Researcher: The target is a CENP-V/GFA domain-containing protein from Hypocreales, possibly one domain of it: MSNQGHCNCESIKVELAAELQKDTLSCFCSNCQRAGGLFAPNYVVDEDKAKITDSSGTLKTFTATADSGNKVQRSFCGDCGSPVVTRTPKYPGKAIIKASLFDQIAAPTGEAFTKRRPEWQKPVDGAQQL

The starting design is a 70-residue minibinder: SKDERIERLKERLQKVVKLLKKKDIDNEEELMFMLAEIIKVRKILSKKDVSEEEIEEVEEILERLEKMLS

How does it sit?

Modeller: Its second helix makes most of the contacts, lying across target strands that carry Leu25, Val44 and Ile96. Its first helix reaches the target's Gln128 and Leu130. All structures and binding changes here are computed from modelled interfaces, not measured. Each step mutates the incumbent, the best binder so far, and is judged against it.

Researcher: What about phenylalanine in place of Asp26 and asparagine in place of Lys43? Asp26 grazes the target's Phe113, while Lys43 bonds to its Gln21 and Asp23.

Modeller: The pair is predicted to be harmful. Phe26 still only grazes Phe113, and Asn43 has no steady partner, so polar contacts seem to be surrendered for nothing.

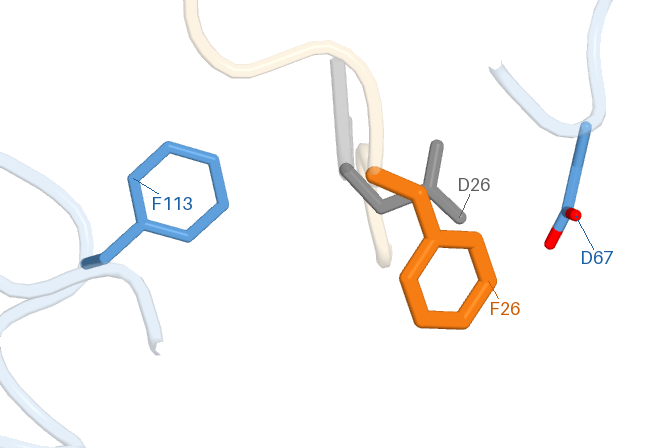
Phenylalanine in place of Asp26 near Asp67 and Phe113, with the old side chain gray, the new one orange and target residues blue. Throughout, dashed lines are the polar contacts of just the one model drawn; only those that persist from model to model count as bonds in the text.

Researcher: And glycine in place of Val17, with tyrosine in place of Glu28? Val17 rests on the target's Gln128; Glu28 meets its Cys29 and Phe113 and forms a salt bridge with its Arg74.

Modeller: That is expected to hurt badly. Tyr28 reaches the target's Cys27, Cys32 and Lys98 but loses the salt bridge. Gly17 loses its contact and may also loosen the helix.

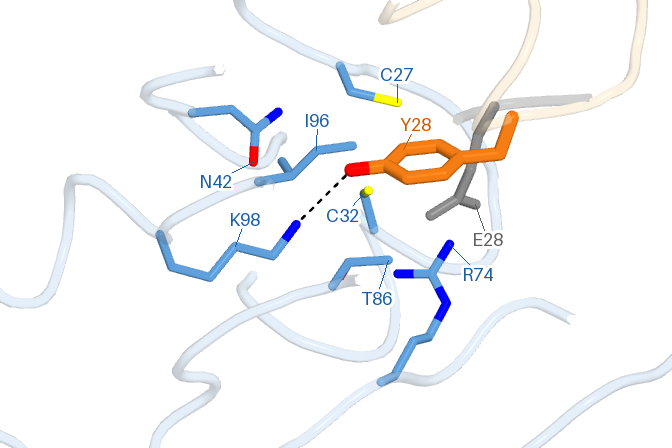
Tyrosine in place of Glu28, with target Cys27, Cys32, Arg74 and Lys98.

Researcher: Take leucine in place of both Glu28 and Met32, methionine in place of Phe33 and glutamine in place of Ile39. On the target, Glu28 pairs with Arg74, Met32 touches Leu25, Cys27 and Ile96, Phe33 touches Val44, Tyr91, Lys94 and Ile96, and Ile39 touches Thr109.

Modeller: The set is predicted to be very damaging. Met33 and Gln39 keep their predecessors' partners, but Leu28 cannot pair with Arg74 and Leu32 misses Leu25, which are the likelier costs.

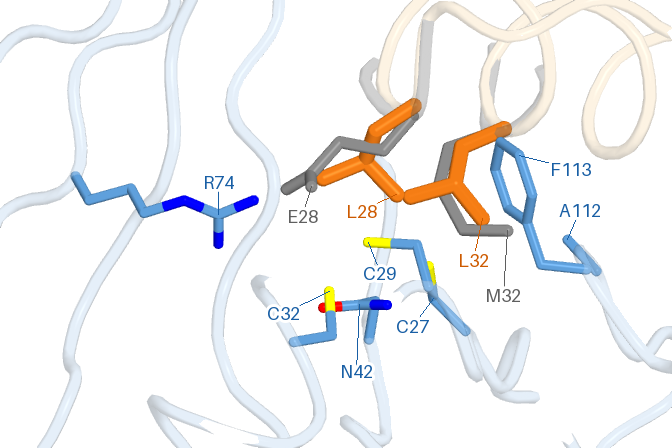
Leucines in place of Glu28 and Met32, with target Cys27, Cys29, Arg74 and Phe113.

Researcher: What of valine in place of Ile39, beside the target's Thr109, and lysine in place of Arg42, which hydrogen-bonds to the target's Gly126 backbone?

Modeller: These are predicted to be tolerated, without gain. Val39 still meets Thr109, and Lys42 bonds to the target's Gln128, perhaps an even exchange. The starting design stays the incumbent.

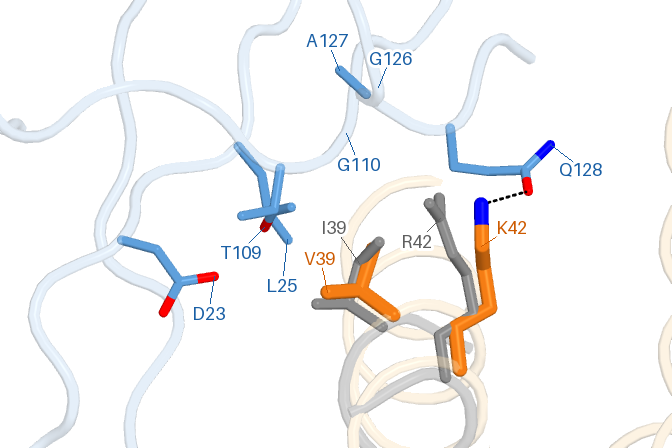
Valine in place of Ile39 and lysine in place of Arg42, with target Thr109, Gly126 and Gln128.

Researcher: Suppose lysine in place of Glu28, the partner of the target's Arg74, and valine in place of Phe33, which lies against its Val44, Tyr91, Lys94 and Ile96.

Modeller: This is expected to hurt greatly. Lys28 brings a positive charge toward Arg74, plausibly turning attraction into repulsion, and the smaller Val33 loses Val44 and Ile96.

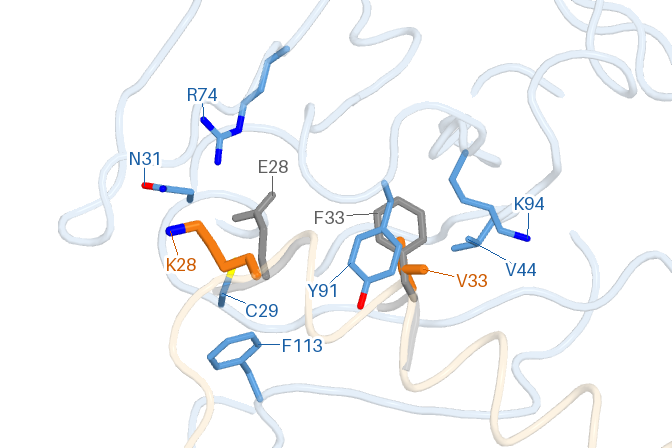
Lysine in place of Glu28 and valine in place of Phe33, with target Val44, Arg74 and Tyr91.

Researcher: How about alanine in place of Leu31, which contacts the target's Ala112, Phe113 and Leu130, and leucine in place of Phe33, on that patch around Tyr91?

Modeller: Together they are predicted to be severely harmful. Ala31 retains only Phe113, and Leu33 only Tyr91 and Lys94. Shrinking both probably leaves the hydrophobic face underfilled, though their shares cannot be separated.

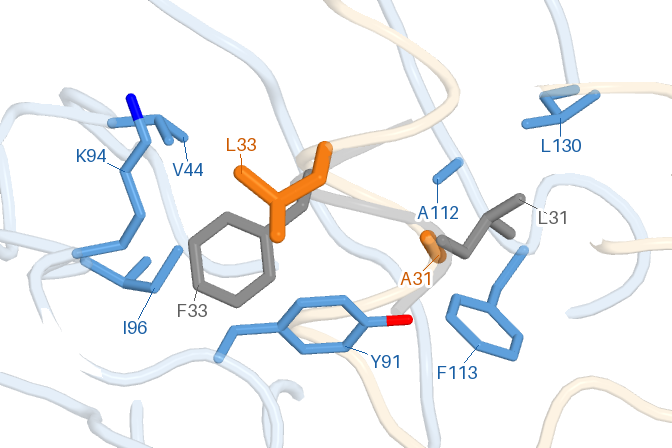
Alanine in place of Leu31 and leucine in place of Phe33, with target Tyr91, Ala112, Phe113 and Leu130.

Researcher: And alanine in place of Ile39, against the target's Thr109, with valine in place of Met68, which just brushes its Tyr91?

Modeller: The change is predicted to be harmless but no improvement, so it is not kept. Ala39 only skims Thr109 and Val68 makes no steady contact, suggesting neither position bears much load.

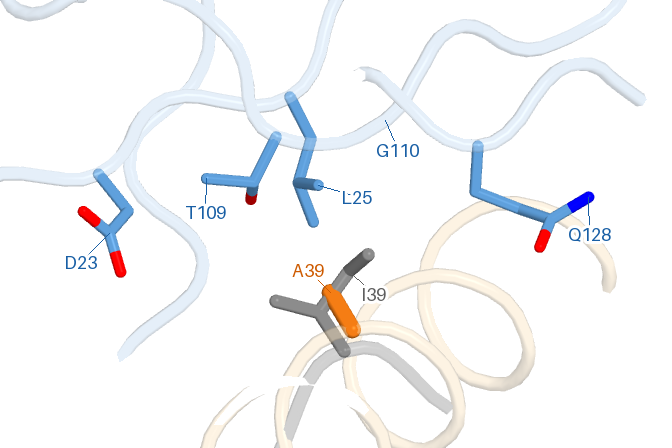
Alanine in place of Ile39, with target Leu25 and Thr109.

Researcher: Consider phenylalanine in place of Glu29 and valine in place of Ile39. On the target, Glu29 touches Val72, Thr86, Thr88 and Ile96 and pairs with Arg74; Ile39 touches Thr109.

Modeller: This is predicted to be advantageous and becomes the incumbent. Phe29 gives up the salt bridge but spreads across the target's Thr86 to Thr88, Tyr91 and Lys94 to Ile96. Val39 keeps Thr109 and was part of a neutral step earlier, so the likelier source is a ring covering surface where a charge was costly to bury.

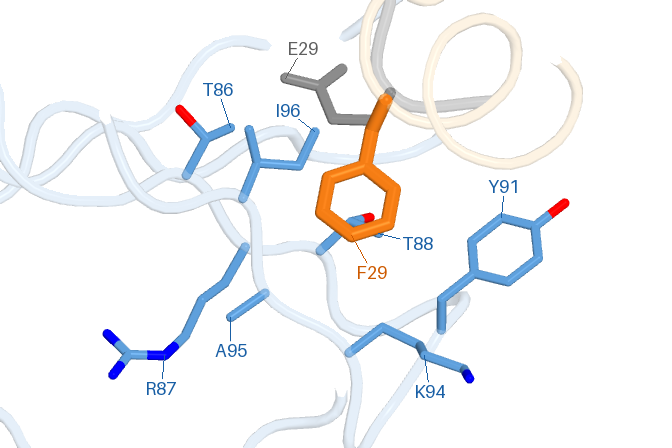
Phenylalanine in place of Glu29, with target Thr86, Thr88, Tyr91 and Ile96.

Researcher: Now glutamine in place of Asp24, tyrosine in place of both Asp26 and Glu28, and serine in place of Met32. Asp24 has no steady partner, Asp26 sits near the target's like-charged Asp67, Glu28 bonds to its Asn31 and Arg74, and Met32 is nestled among its Leu25, Cys27, Val44 and Ile96.

Modeller: The combination is expected to hurt. Gln24 and Tyr26 hardly reach the target. Tyr28 again trades Arg74 for Lys98, and Ser32 is probably too small and polar to fill the methionine's space.

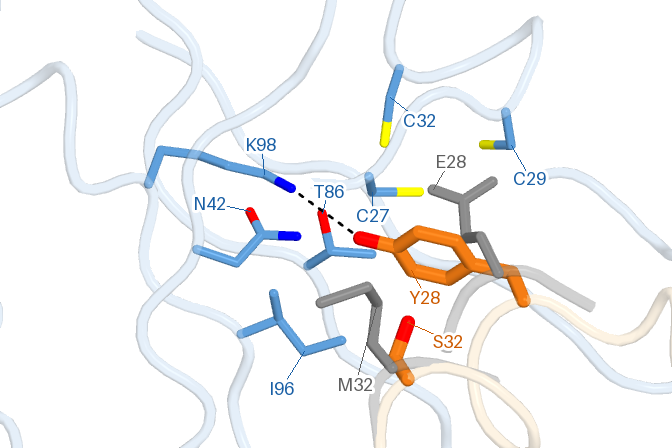
Tyrosine in place of Glu28 and serine in place of Met32, with target Cys27, Ile96 and Lys98.

Researcher: What about lysine in place of both Glu30 and Arg42? Glu30 pairs with the target's Lys90 and leans on its Tyr91; Arg42 bonds to its Gly126 and Gln128.

Modeller: They are predicted to be tolerated, leaving the incumbent in place. Lys30 loses the salt bridge, while Lys42 keeps Gln128. The binder's Asp24 regains a pairing with the target's Lys115, which may compensate.

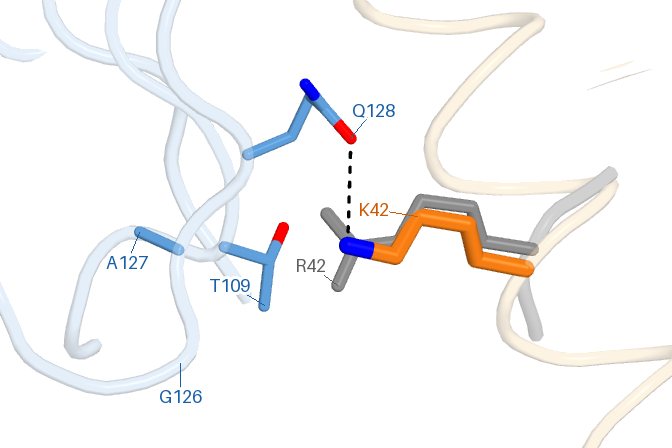
Lysine in place of Arg42, with target Gly126 and Gln128.

Researcher: Take tyrosine in place of Phe33, arginine in place of Leu35, serine in place of Val39 and aspartate in place of Lys43. On the target, Phe33 meets Tyr91 and Lys94, Leu35 sits among Leu25, Gly110 to Ala112, Gln128 and Leu130, Val39 meets Thr109, and Lys43 pairs with Asp23.

Modeller: That is predicted to be highly damaging. Tyr33 keeps its partners, but Ser39 and Asp43 lose theirs. Arg35 finds backbone hydrogen bonds yet leaves Leu25, and its charge probably suits this greasy pocket poorly.

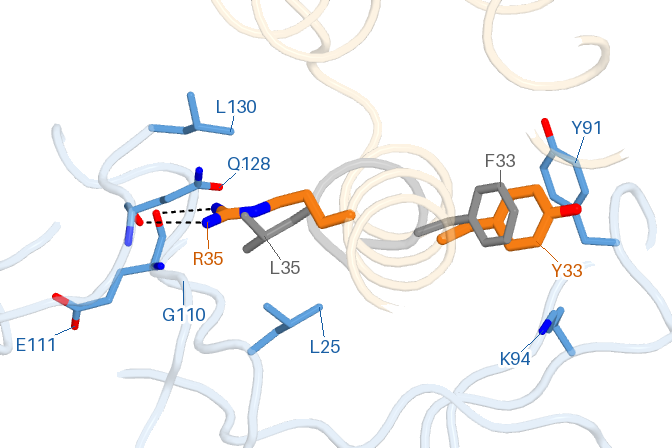
Arginine in place of Leu35 and tyrosine in place of Phe33, with target Leu25, Tyr91, Glu111 and Leu130.

Researcher: And phenylalanine in place of Asn27, valine in place of Leu35, isoleucine in place of Val39 and histidine in place of Arg42? Asn27 brushes the target's Asn70, Val72 and Phe113, Leu35 fills that pocket, Val39 meets Thr109, and Arg42 bonds to Gly126 and Gln128.

Modeller: These are expected to hurt considerably. Phe27 gains packing around the target's Ala66, Ile39 adds Gln128, and His42 keeps Gln128 but loses Gly126. Val35 reaches only Leu25 and Leu130, so an underfilled pocket is a plausible cause.

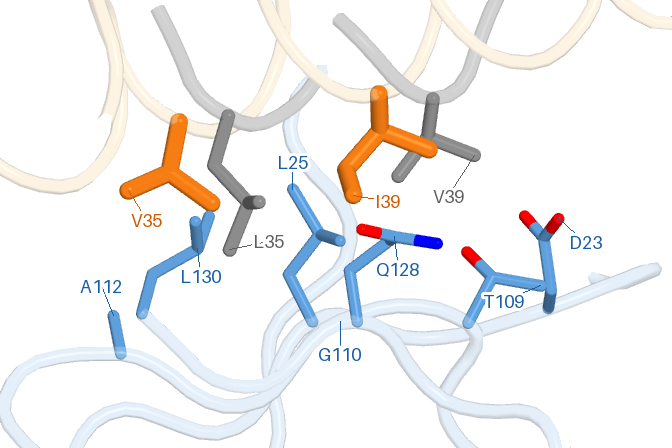
Valine in place of Leu35 and isoleucine in place of Val39, with target Leu25, Thr109 and Leu130.

Researcher: What of glutamine in place of Phe29, which spans the target's Thr86 to Thr88 and Tyr91, and serine in place of Lys43, the partner of its Asp23?

Modeller: The pair is predicted to be harmless, with no gain to carry forward. Gln29 hydrogen-bonds to Thr86, and the binder's Phe33 recovers the target's Val44 and Ile96. Position 29 may therefore need neutrality more than a ring. Ser43 loses the salt bridge, which seems dispensable.

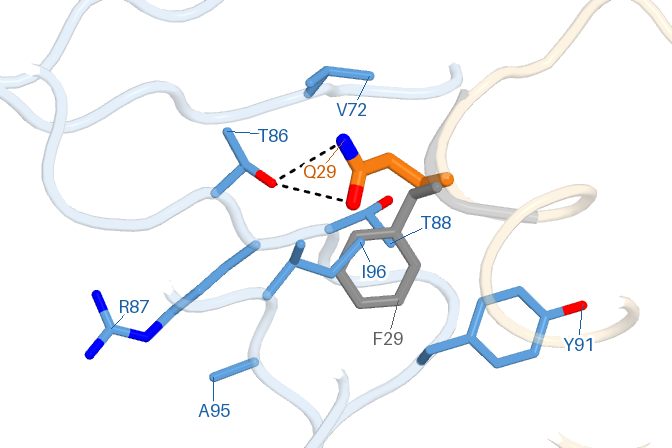
Glutamine in place of Phe29, with target Val72, Thr86 and Thr88.

Researcher: Suppose aspartate in place of Asn27, loosely touching the target's Asn70, and lysine in place of Arg42, bonded to its Gly126 and Gln128.

Modeller: Those are predicted to be tolerated, and the incumbent stands. Asp27 hydrogen-bonds to the target's Ser68 and Asn70, and Lys42 holds Gln128. The binder's Glu28 loses the target's Asn31 and Phe113, possibly cancelling any benefit.

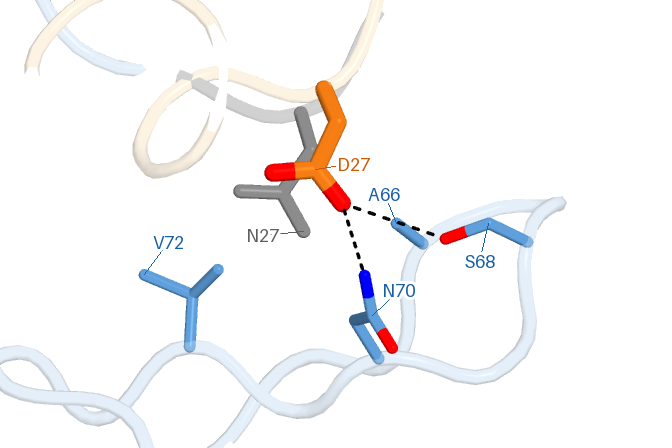
Aspartate in place of Asn27, with target Ser68 and Asn70.

Researcher: Consider isoleucine in place of Glu28, phenylalanine in place of Leu31, alanine in place of Leu35 and leucine in place of Arg42. On the target, these respectively engage Arg74, Ala112 and Phe113, the Leu25 pocket, and Gly126 and Gln128.

Modeller: The set is predicted to be very harmful. Phe31 keeps its neighbours, but Ile28 lacks the salt bridge, Ala35 nearly vacates the pocket and Leu42 loses the hydrogen bonds. Any of those could contribute.

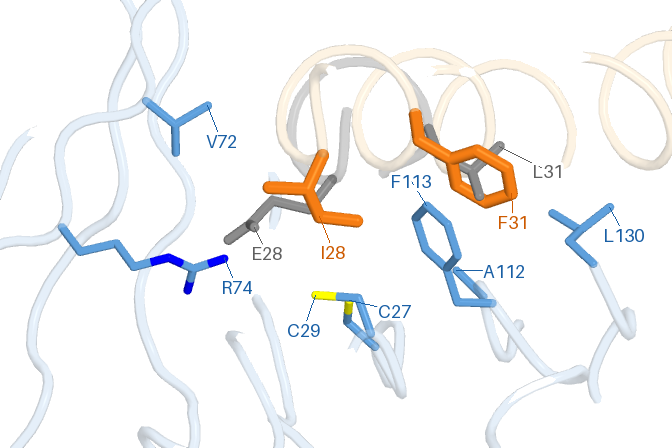
Isoleucine in place of Glu28 and phenylalanine in place of Leu31, with target Arg74, Ala112 and Phe113.

Researcher: How about tyrosine in place of Ile25, which skims the target's Phe113, and lysine in place of Leu35, between its Leu25 and Leu130?

Modeller: This is expected to hurt sharply. Tyr25 settles against Phe113 and Lys35 bonds to the Leu130 backbone, but the target's Leu25 is abandoned and the binder's first helix loses its contacts. The pocket seems to prefer leucine's shape and lack of charge.

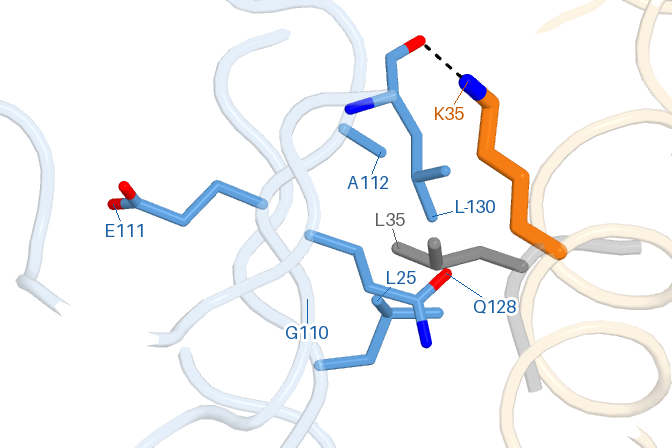
Lysine in place of Leu35, with target Leu25, Ala112 and Leu130.

Researcher: And isoleucine in place of Val17, aspartate in place of Asn27, leucine in place of Phe33 and glycine in place of Glu53? Val17 meets the target's Gln128, Asn27 brushes its Asn70, Phe33 meets its Tyr91 and Lys94, and Glu53 has no steady contact.

Modeller: Together they are expected to help, giving a new incumbent. Asp27 hydrogen-bonds to Asn70, Leu33 keeps both partners, Ile17 touches only lightly and Gly53 has no partner. These contacts do not clearly explain the gain, since Asp27 was earlier in a neutral step. Leu33's presence does suggest that Ala31 was the costlier mutation when they were paired.

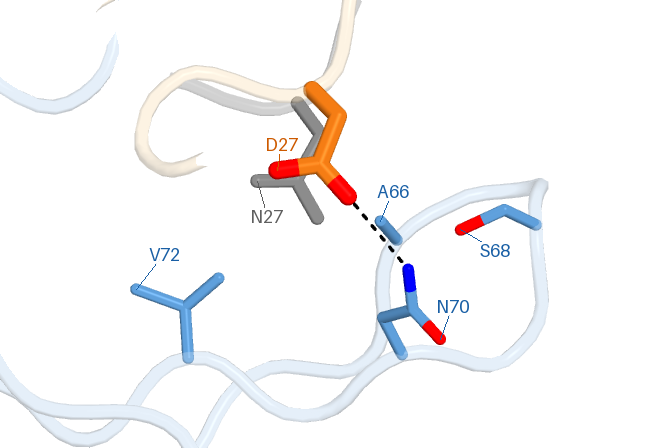
Aspartate in place of Asn27, with target Ser68, Asn70 and Val72.

Researcher: What about tyrosine in place of Arg12 and alanine in place of Lys22? Neither original residue steadily contacts the target.

Modeller: They are predicted to be harmless and no better, so they are dropped. The new side chains also lack partners, which probably explains it.

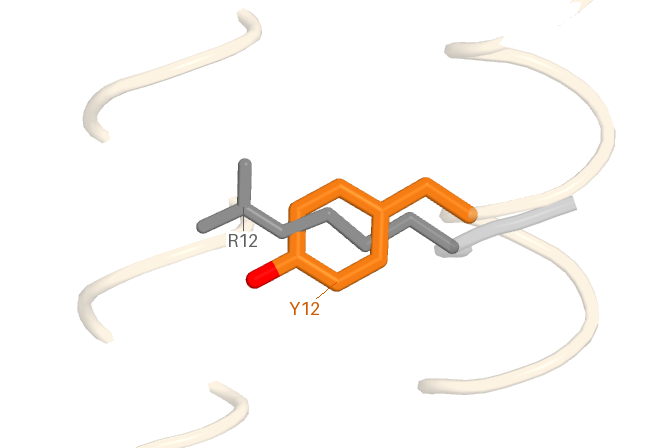
Tyrosine in place of Arg12, with no target residue close enough to draw.

Researcher: Which design comes out best?

Modeller: The incumbent carrying Ile17, Asp27, Phe29, Leu33, Val39 and Gly53. It is predicted to bind far better than the start, with a confidently modelled interface: SKDERIERLKERLQKVIKLLKKKDIDDEFELMLMLAEIVKVRKILSKKDVSEGEIEEVEEILERLEKMLS

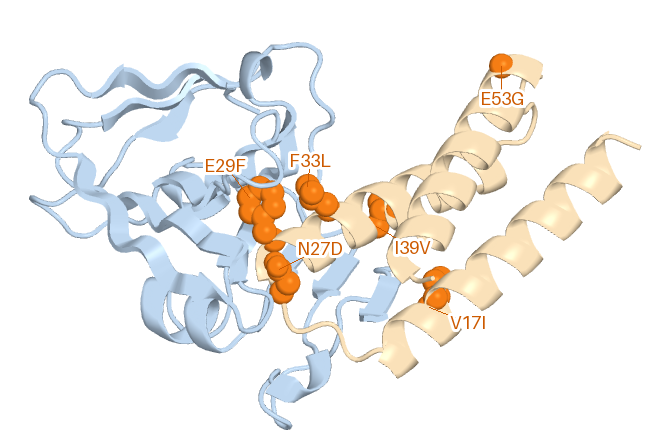
The final complex, with the target pale blue, the binder pale orange and side chains that differ from the start as orange spheres.

Researcher: What does this target want from a binder?

Modeller: The predictions favor a helix with a well-filled hydrophobic face: Leu31 against the target's Ala112 and Phe113, Met32 against its Leu25, Cys27 and Ile96, and Leu35 between its Leu25 and Leu130. Beside these, they favor glutamate at binder position 28 to pair with the target's Arg74, an uncharged phenylalanine or glutamine at 29, and leucine or phenylalanine at 33. Arginine or lysine serves at 42, near the target's Gln128, while 30, 39 and 43 look more forgiving.

They argue against replacing Glu28, shrinking 31, 32 or 35, and putting a positive charge at 35. Every step changes several residues, so these preferences are inferences from recurring patterns, and real binding remains unknown.